# Editing a minibinder against cyanophage Pam3 gp18

The binder covered an exposed strand edge on the cyanophage Pam3 baseplate plug gp18 domain-containing protein, together with the neighbouring sheet face and loops.

Target: MANTTERTVVRTFDFELSGYPDETFRVVLDSVTYELRFMWNERDDSWFMSLGDVGAQRPTITSKLTCYSDILAPYRYLDNVPDGNLYLWPLGDIRTRAGRFNIGPLKGIQMTYSSLIEDVEEIE

Starting 63-residue minibinder: MRIKLINPNDREYDIDIDPDAMDNEEEIREALEEKMRDLGLSPGEIRVFVMAIVAFLRELRNR

Structure prediction before any mutation:
């Protein structure tokens, strides 16, 4: 007999942006593996992030990275976009922007993903 | 409200709070911080998780 419970999951990530202008990482969001591609735009002095299925030729979305705002919110209406909230959080000065070298688990800006998950407990 | 926290090393922590039983956002933050300190999370981890949870709760209220 299956039981369904609801919980909030909040995760951080073990990757860091090295400063190379084009880096790709695989992450698990809501038990689904995605590819995140980070592209540094030197003229705009900012990161752009693409999210897509592993191995896909085109990403599902591409968005400019900003702090304190849900990066996925503008794309919620699309299929194959994770339902949760993806944020960047400065740990120090609240006005810190997402820079070329300051994002990572041991750096001044951390990324989090938050979602509501219904767990099915098939066997206790 | 049950919350699972997953750090960069894939360690998992479980906490339970009742935000509806709390008067305001500051009380929610304090309760989260206390529970995370009791679990042994670092100040940096606590900061990140608290900000993420509070933002998530705000999103739920706006729906």
């Amino acid at each position: 007999m299956a039981n369904t419970t609801e919980r909030t999951v909040v995760r951080t990530f073990d990757f860091e942006l090295s400063g190379y202008p084009d880096e790709t990482f695989r992450v698990v969001l809501d038990s689904v593996t995605y590819e995140l591609r980070f592209m540094w735009n030197e003229r705009d002095d900012s990161w752009f992030m693409s999210l897509g299925d592993v191995g896909a030729q085109r990403p599902t979305i591409t968005s400019k990275l900003t702090c304190y705002s849900d990066i996925l919110a503008p794309y919620r209406y699309l299929d194959n976009v994770p339902d949760g909230n993806l944020y960047l959080w400065p740990l120090g000065d609240i006005r810190t922007r997402a820079g070329r070298f300051n994002i990572g688990p041991l750096k001044g800006i951390q990324m989090t993903y938050s979602s509501l998950i219904e767990d099915v407990e098939e066997i206790e | 409200m049950r919350i699972k926290l997953i750090n960069p090393n894939d360690r998992e922590y479980d906490i339970d709070i009742d935000p509806d039983a709390m008067d305001n956002e500051e009380e929610i933050r304090e309760a989260l911080e206390e529970k995370m300190r009791d679990l042994g999370l670092s100040p940096g981890e606590i900061r990140v998780f608290v900000m993420a949870i509070v933002a998530f709760l705000r999103e739920l209220r706006n729906r």

The binder's first strand paired with target T8, V10 and T12, while its second helix lay across target Y87, W89, L91 and T112. All structures and binding effects here were computed, not measured. Each variant was built on and compared with the reference, the best design up to that point.

## N9R+G44R

N9R+G44R gave a predicted gain in binding. Neither original residue had held a steady contact. In the binder's loop, R9 now rested on target D14, P105 and L106. On the helix, R44 lay against target L91, L106 and Q110 and hydrogen-bonded to the backbone of P105 and K107. Arginine's reach probably let the binder engage this target loop, though the credit could not be divided. This variant became the reference.

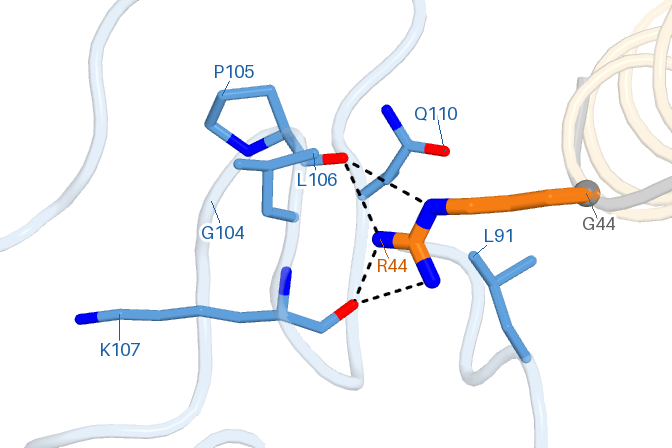
G44R near target L91, P105, L106, K107 and Q110, with the old side chain gray, the new one orange and target residues blue. Throughout, dashed lines are the polar contacts of just the one model drawn; the description keeps to bonds found in a majority of the models.

## L5D+R9A

L5D+R9A brought a large predicted loss. Binder L5 had only grazed target V10, whereas D5 formed a salt bridge with target R26, and A9 gave up the arginine's contacts. The binder shifted, its first strand now pairing with target T24. The original pairing may tolerate a charge at position 5 poorly, but neither edit was isolated.

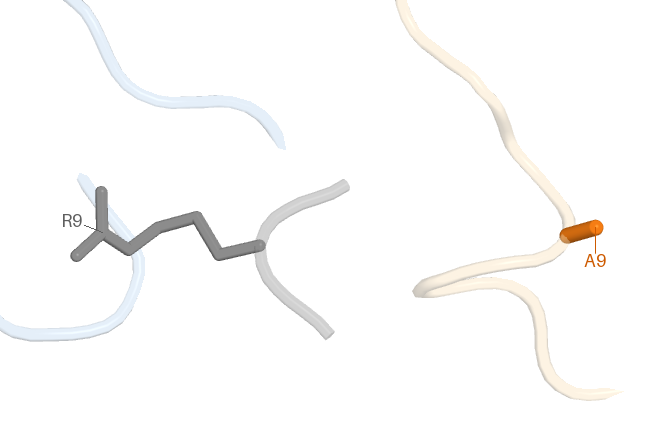
R9A, with the old binder laid onto the new pose and no target residue close enough to draw.

## R2A

R2A was predicted to diminish binding. Alanine kept the backbone hydrogen bond to target T8 and removed a positive charge near target R7, which should have been favourable. The local contacts did not explain the loss, although farther away binder R9 let go of target D14 and P105.

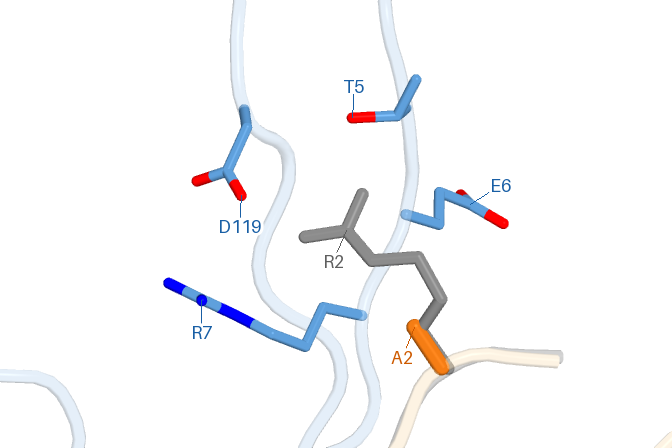
R2A beside target T5, E6, R7 and D119.

## I6E

With I6E, the outcome was a predicted loss. Glutamate retained this strand position's backbone bonds to target V10 and T12 and its packing on V9 and R11, and added a salt bridge to R11. Isoleucine's branched, nonpolar side chain, well suited to strands, was apparently worth more than the charge pair.

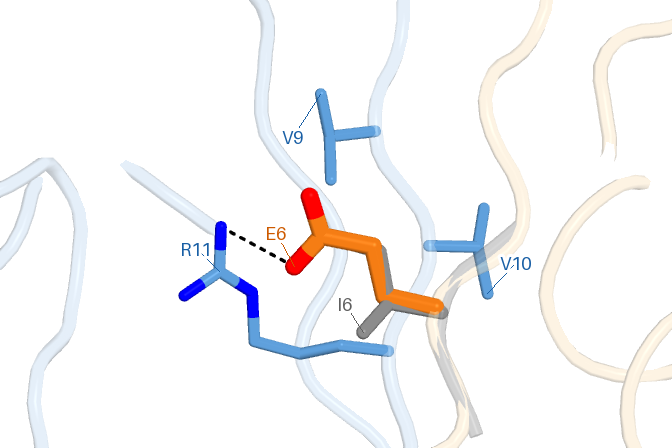
I6E against target V9, V10 and R11.

## I3S+R9E

I3S+R9E was predicted to diminish binding sharply, and the pose moved. Serine lost the strand's isoleucine packing on target T8, while E9 put a negative charge beside target D14, where arginine had nestled. Lost packing and repulsion were both plausible causes.

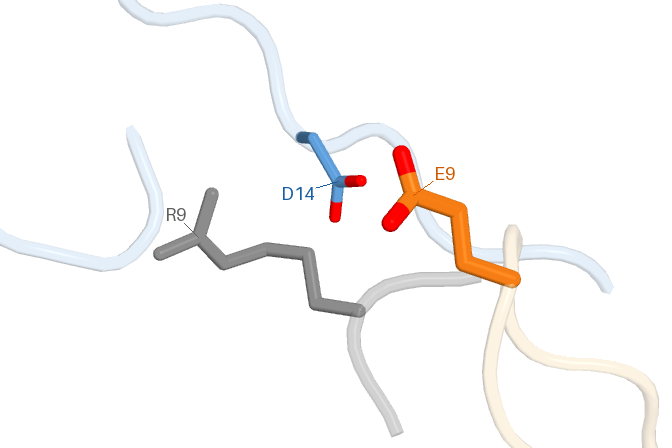
R9E near target D14, with the old binder laid onto the new pose.

## R2H+R9G

For R2H+R9G, the result was a predicted loss. Binder H2 packed on target R7 and kept its backbone bond to T8, but G9 had no side chain to reach target D14, P105 or L106. Either edit could have been responsible.

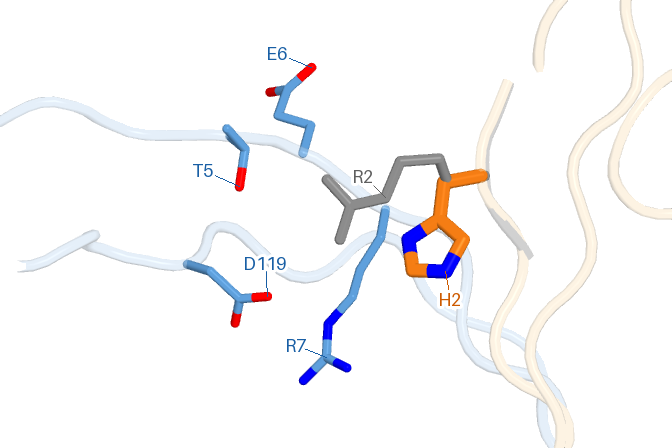
R2H beside target T5, E6, R7 and D119.

## R2Q+F49I

R2Q+F49I produced a predicted loss. Binder Q2, like alanine earlier, kept only the backbone bond to target T8. On the helix, F49 had covered target V10, R11 and T12, whereas I49 merely brushed V10 and T12. The thinner packing may have mattered, but this variant could not separate it from the glutamine.

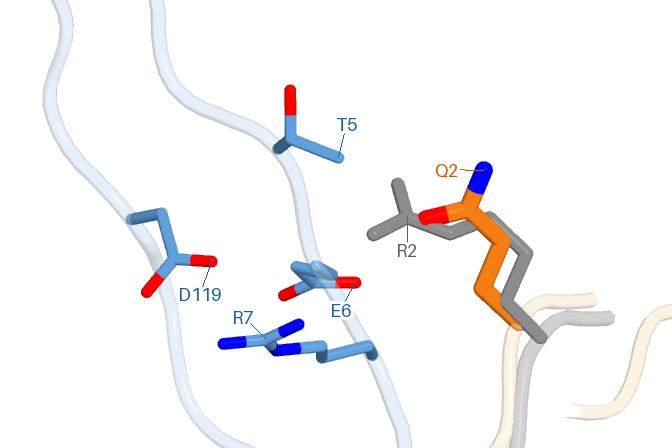
R2Q beside target T5, E6, R7 and D119.

## K4L

K4L was predicted to diminish binding. Leucine preserved the strand's backbone bonds to target T8 and V10, packed on V9 as well as R7, and removed the like charge near R7. These local changes did not account for the loss, though binder R9 and F49 both shed contacts elsewhere.

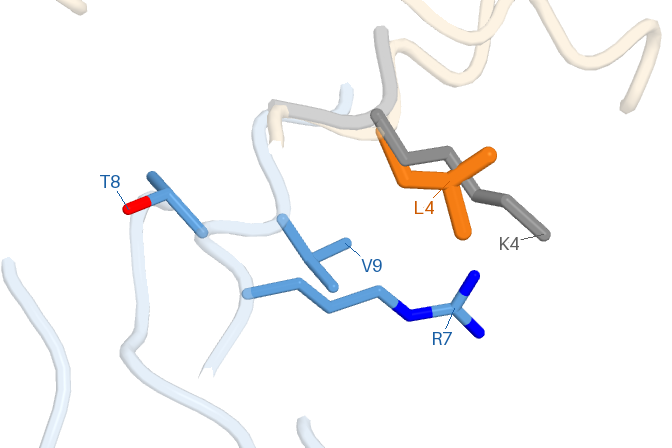
K4L against target R7, T8 and V9.

## I6D+N7D

I6D+N7D led to a predicted loss. Binder D6 kept its backbone bonds and its contact with target R11 but no longer covered V9. Binder D7 hydrogen-bonded to target T12, which asparagine had scarcely reached. As with I6E, an acid seemed a poor substitute for isoleucine, although D7 may have contributed.

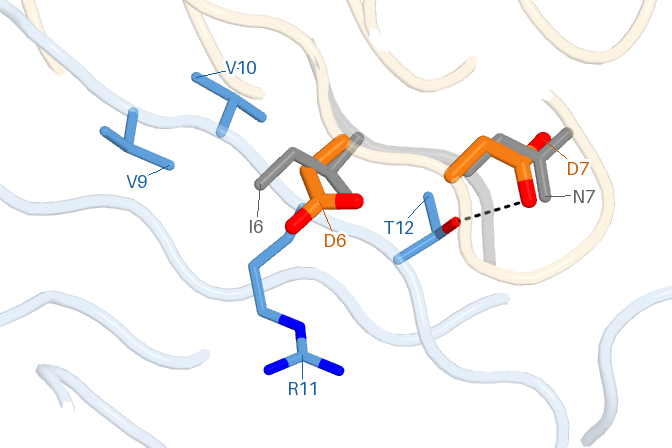
I6D+N7D along target V9, V10, R11 and T12.

## A55F

The helix edit A55F came out as a predicted loss. Alanine had sat against target Y87 and W89. Phenylalanine kept W89 but exchanged Y87 for Y68, and binder V48 lost its own contact with W89. The ring was probably too bulky for the helix to seat as before.

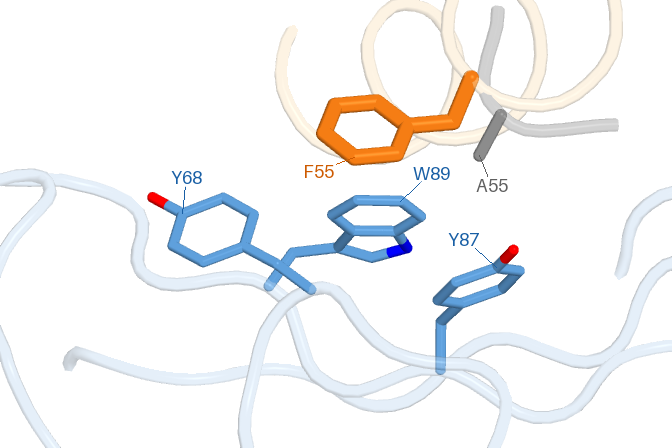
A55F among target Y68, Y87 and W89.

## E59F

E59F was predicted to boost binding. Near the end of the helix, glutamate had hydrogen-bonded to target Y87 but also sat close to the negative target D70. Phenylalanine only skimmed target R76, D83 and N85, while binder L60 gained packing on target L116. Relief of repulsion and better seating of the helix end seemed likelier causes than the ring's own contacts. This variant became the reference.

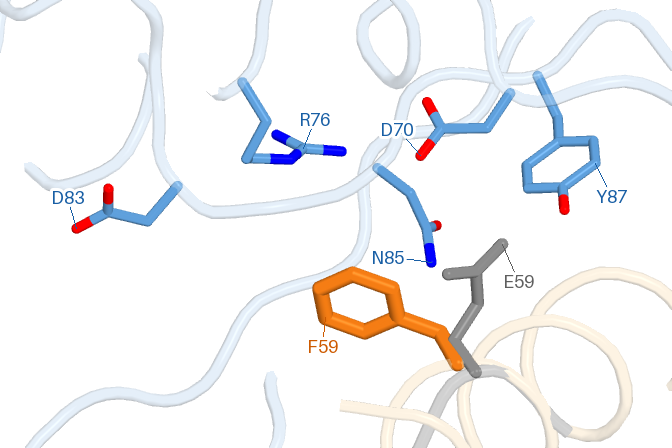
E59F among target D70, R76, D83, N85 and Y87.

## F49I

F49I, made alone on the new reference, caused a large predicted loss. Isoleucine again lost target R11 and barely reached V10 and T12, and binder R9 and R44 lost contacts with the target loops. New packing by binder A52 and I53 did not compensate. The broad aromatic ring appeared to anchor the helix against the target's edge strand.

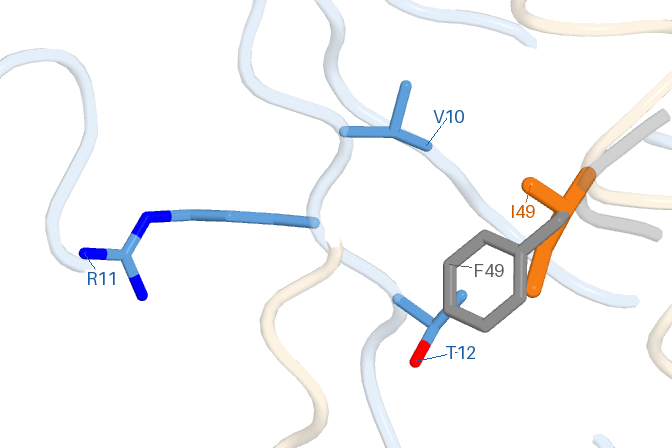
F49I facing target V10, R11 and T12.

## P8N

P8N left predicted binding about the same. In the binder's loop, proline had packed on target T12, F13 and D14. Asparagine made a backbone hydrogen bond to T12 and touched D14 and P105, the two contacts that binder R9 gave up, so the exchange may have balanced out. The reference kept proline.

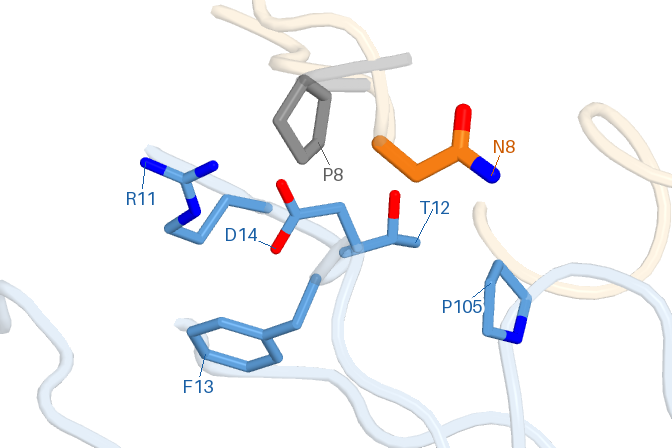
P8N near target R11, T12, F13, D14 and P105.

## K4Q

K4Q made little predicted difference. Glutamine kept the strand's backbone bonds and hydrogen-bonded to target R7 in place of lysine's like-charge contact, while binder L60 slipped off target L116. Taken with K4L, this suggested that position 4 suited a long polar side chain, charged or not. Lysine stayed.

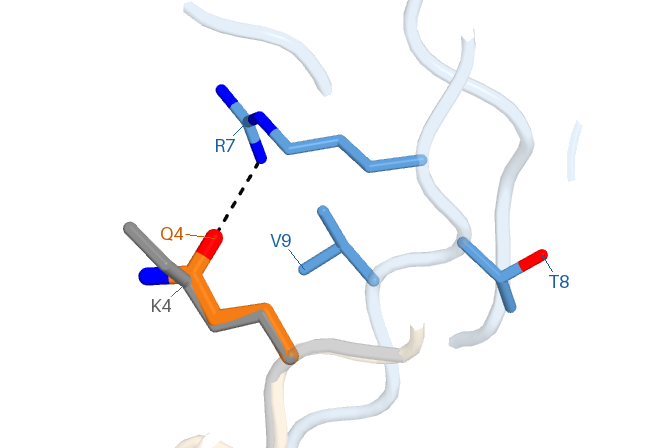
K4Q against target R7, T8 and V9.

## I6D+N7D with F59 in place

On this reference, I6D+N7D was predicted to diminish binding greatly. Binder D6 formed a salt bridge with target R11 but again left V9, and D7 hardly touched target T12. Once more, pairing with R11 apparently could not replace isoleucine. The contacts did not show why the penalty was larger this time.

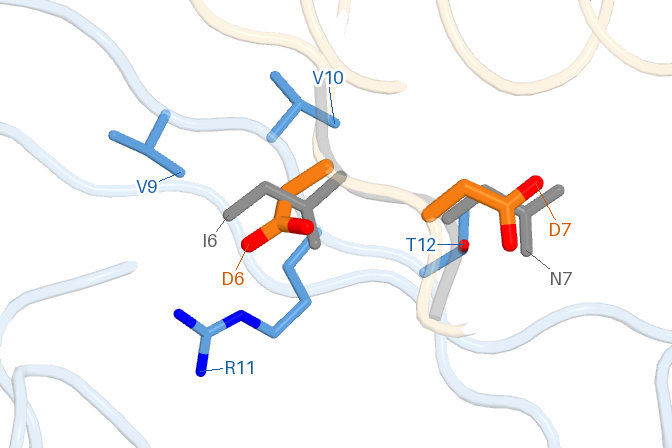
I6D+N7D along target V9, V10, R11 and T12.

## P8G+L60Y

P8G+L60Y registered a predicted loss. Binder G8 made backbone hydrogen bonds to target R11 and T12 but surrendered proline's packing, and Y60 only grazed target L116, on which leucine had rested. A more flexible loop or a poorer fit at the helix end could each have contributed.

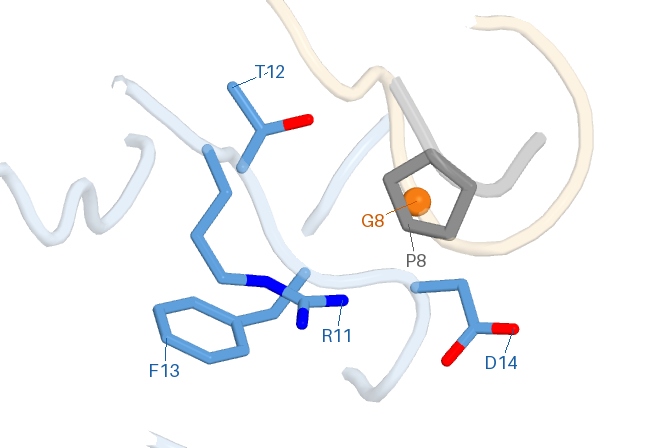
P8G near target R11, T12, F13 and D14.

## The final design and the target's preferences

The best design carried N9R+G44R+E59F, with a large predicted gain over the start and a confidently modelled interface.

Final sequence: MRIKLINPRDREYDIDIDPDAMDNEEEIREALEEKMRDLGLSPREIRVFVMAIVAFLRFLRNR

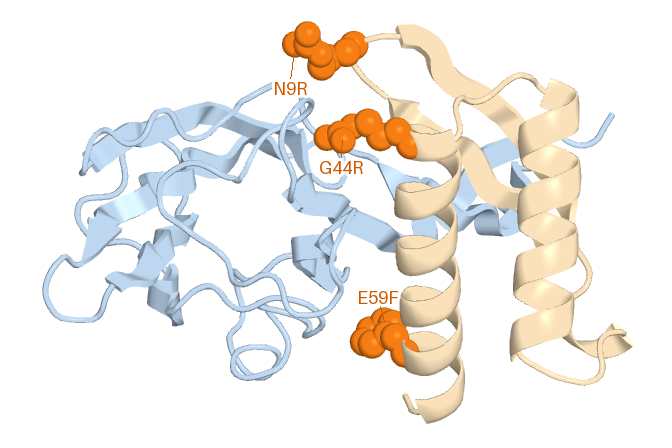
The final complex, with the target pale blue, the binder pale orange and side chains that differ from the start as orange spheres.

The predictions favored a binder strand paired with target T8, V10 and T12, keeping isoleucine at binder position 6 over target V9 and R11 and a long polar residue at 4. Arginine was preferred at 2, for unclear reasons, while position 8 accepted proline or asparagine. Arginines at 9 and 44 were favored as a pair, reaching the target loop around P105 and L106. On the binder helix, the preferred side chains were aromatic F49 over target V10 to T12, small A55 against target Y87 and W89, and uncharged F59 in place of an acid near target D70.

The predictions argued against acids at binder position 6, even with a salt bridge to target R11, and against leucine at 4, a smaller side chain at 49 or bulk at 55. Double edits that replaced R9 while making strand position 3 or 5 polar displaced the binder in the models and were among the costliest.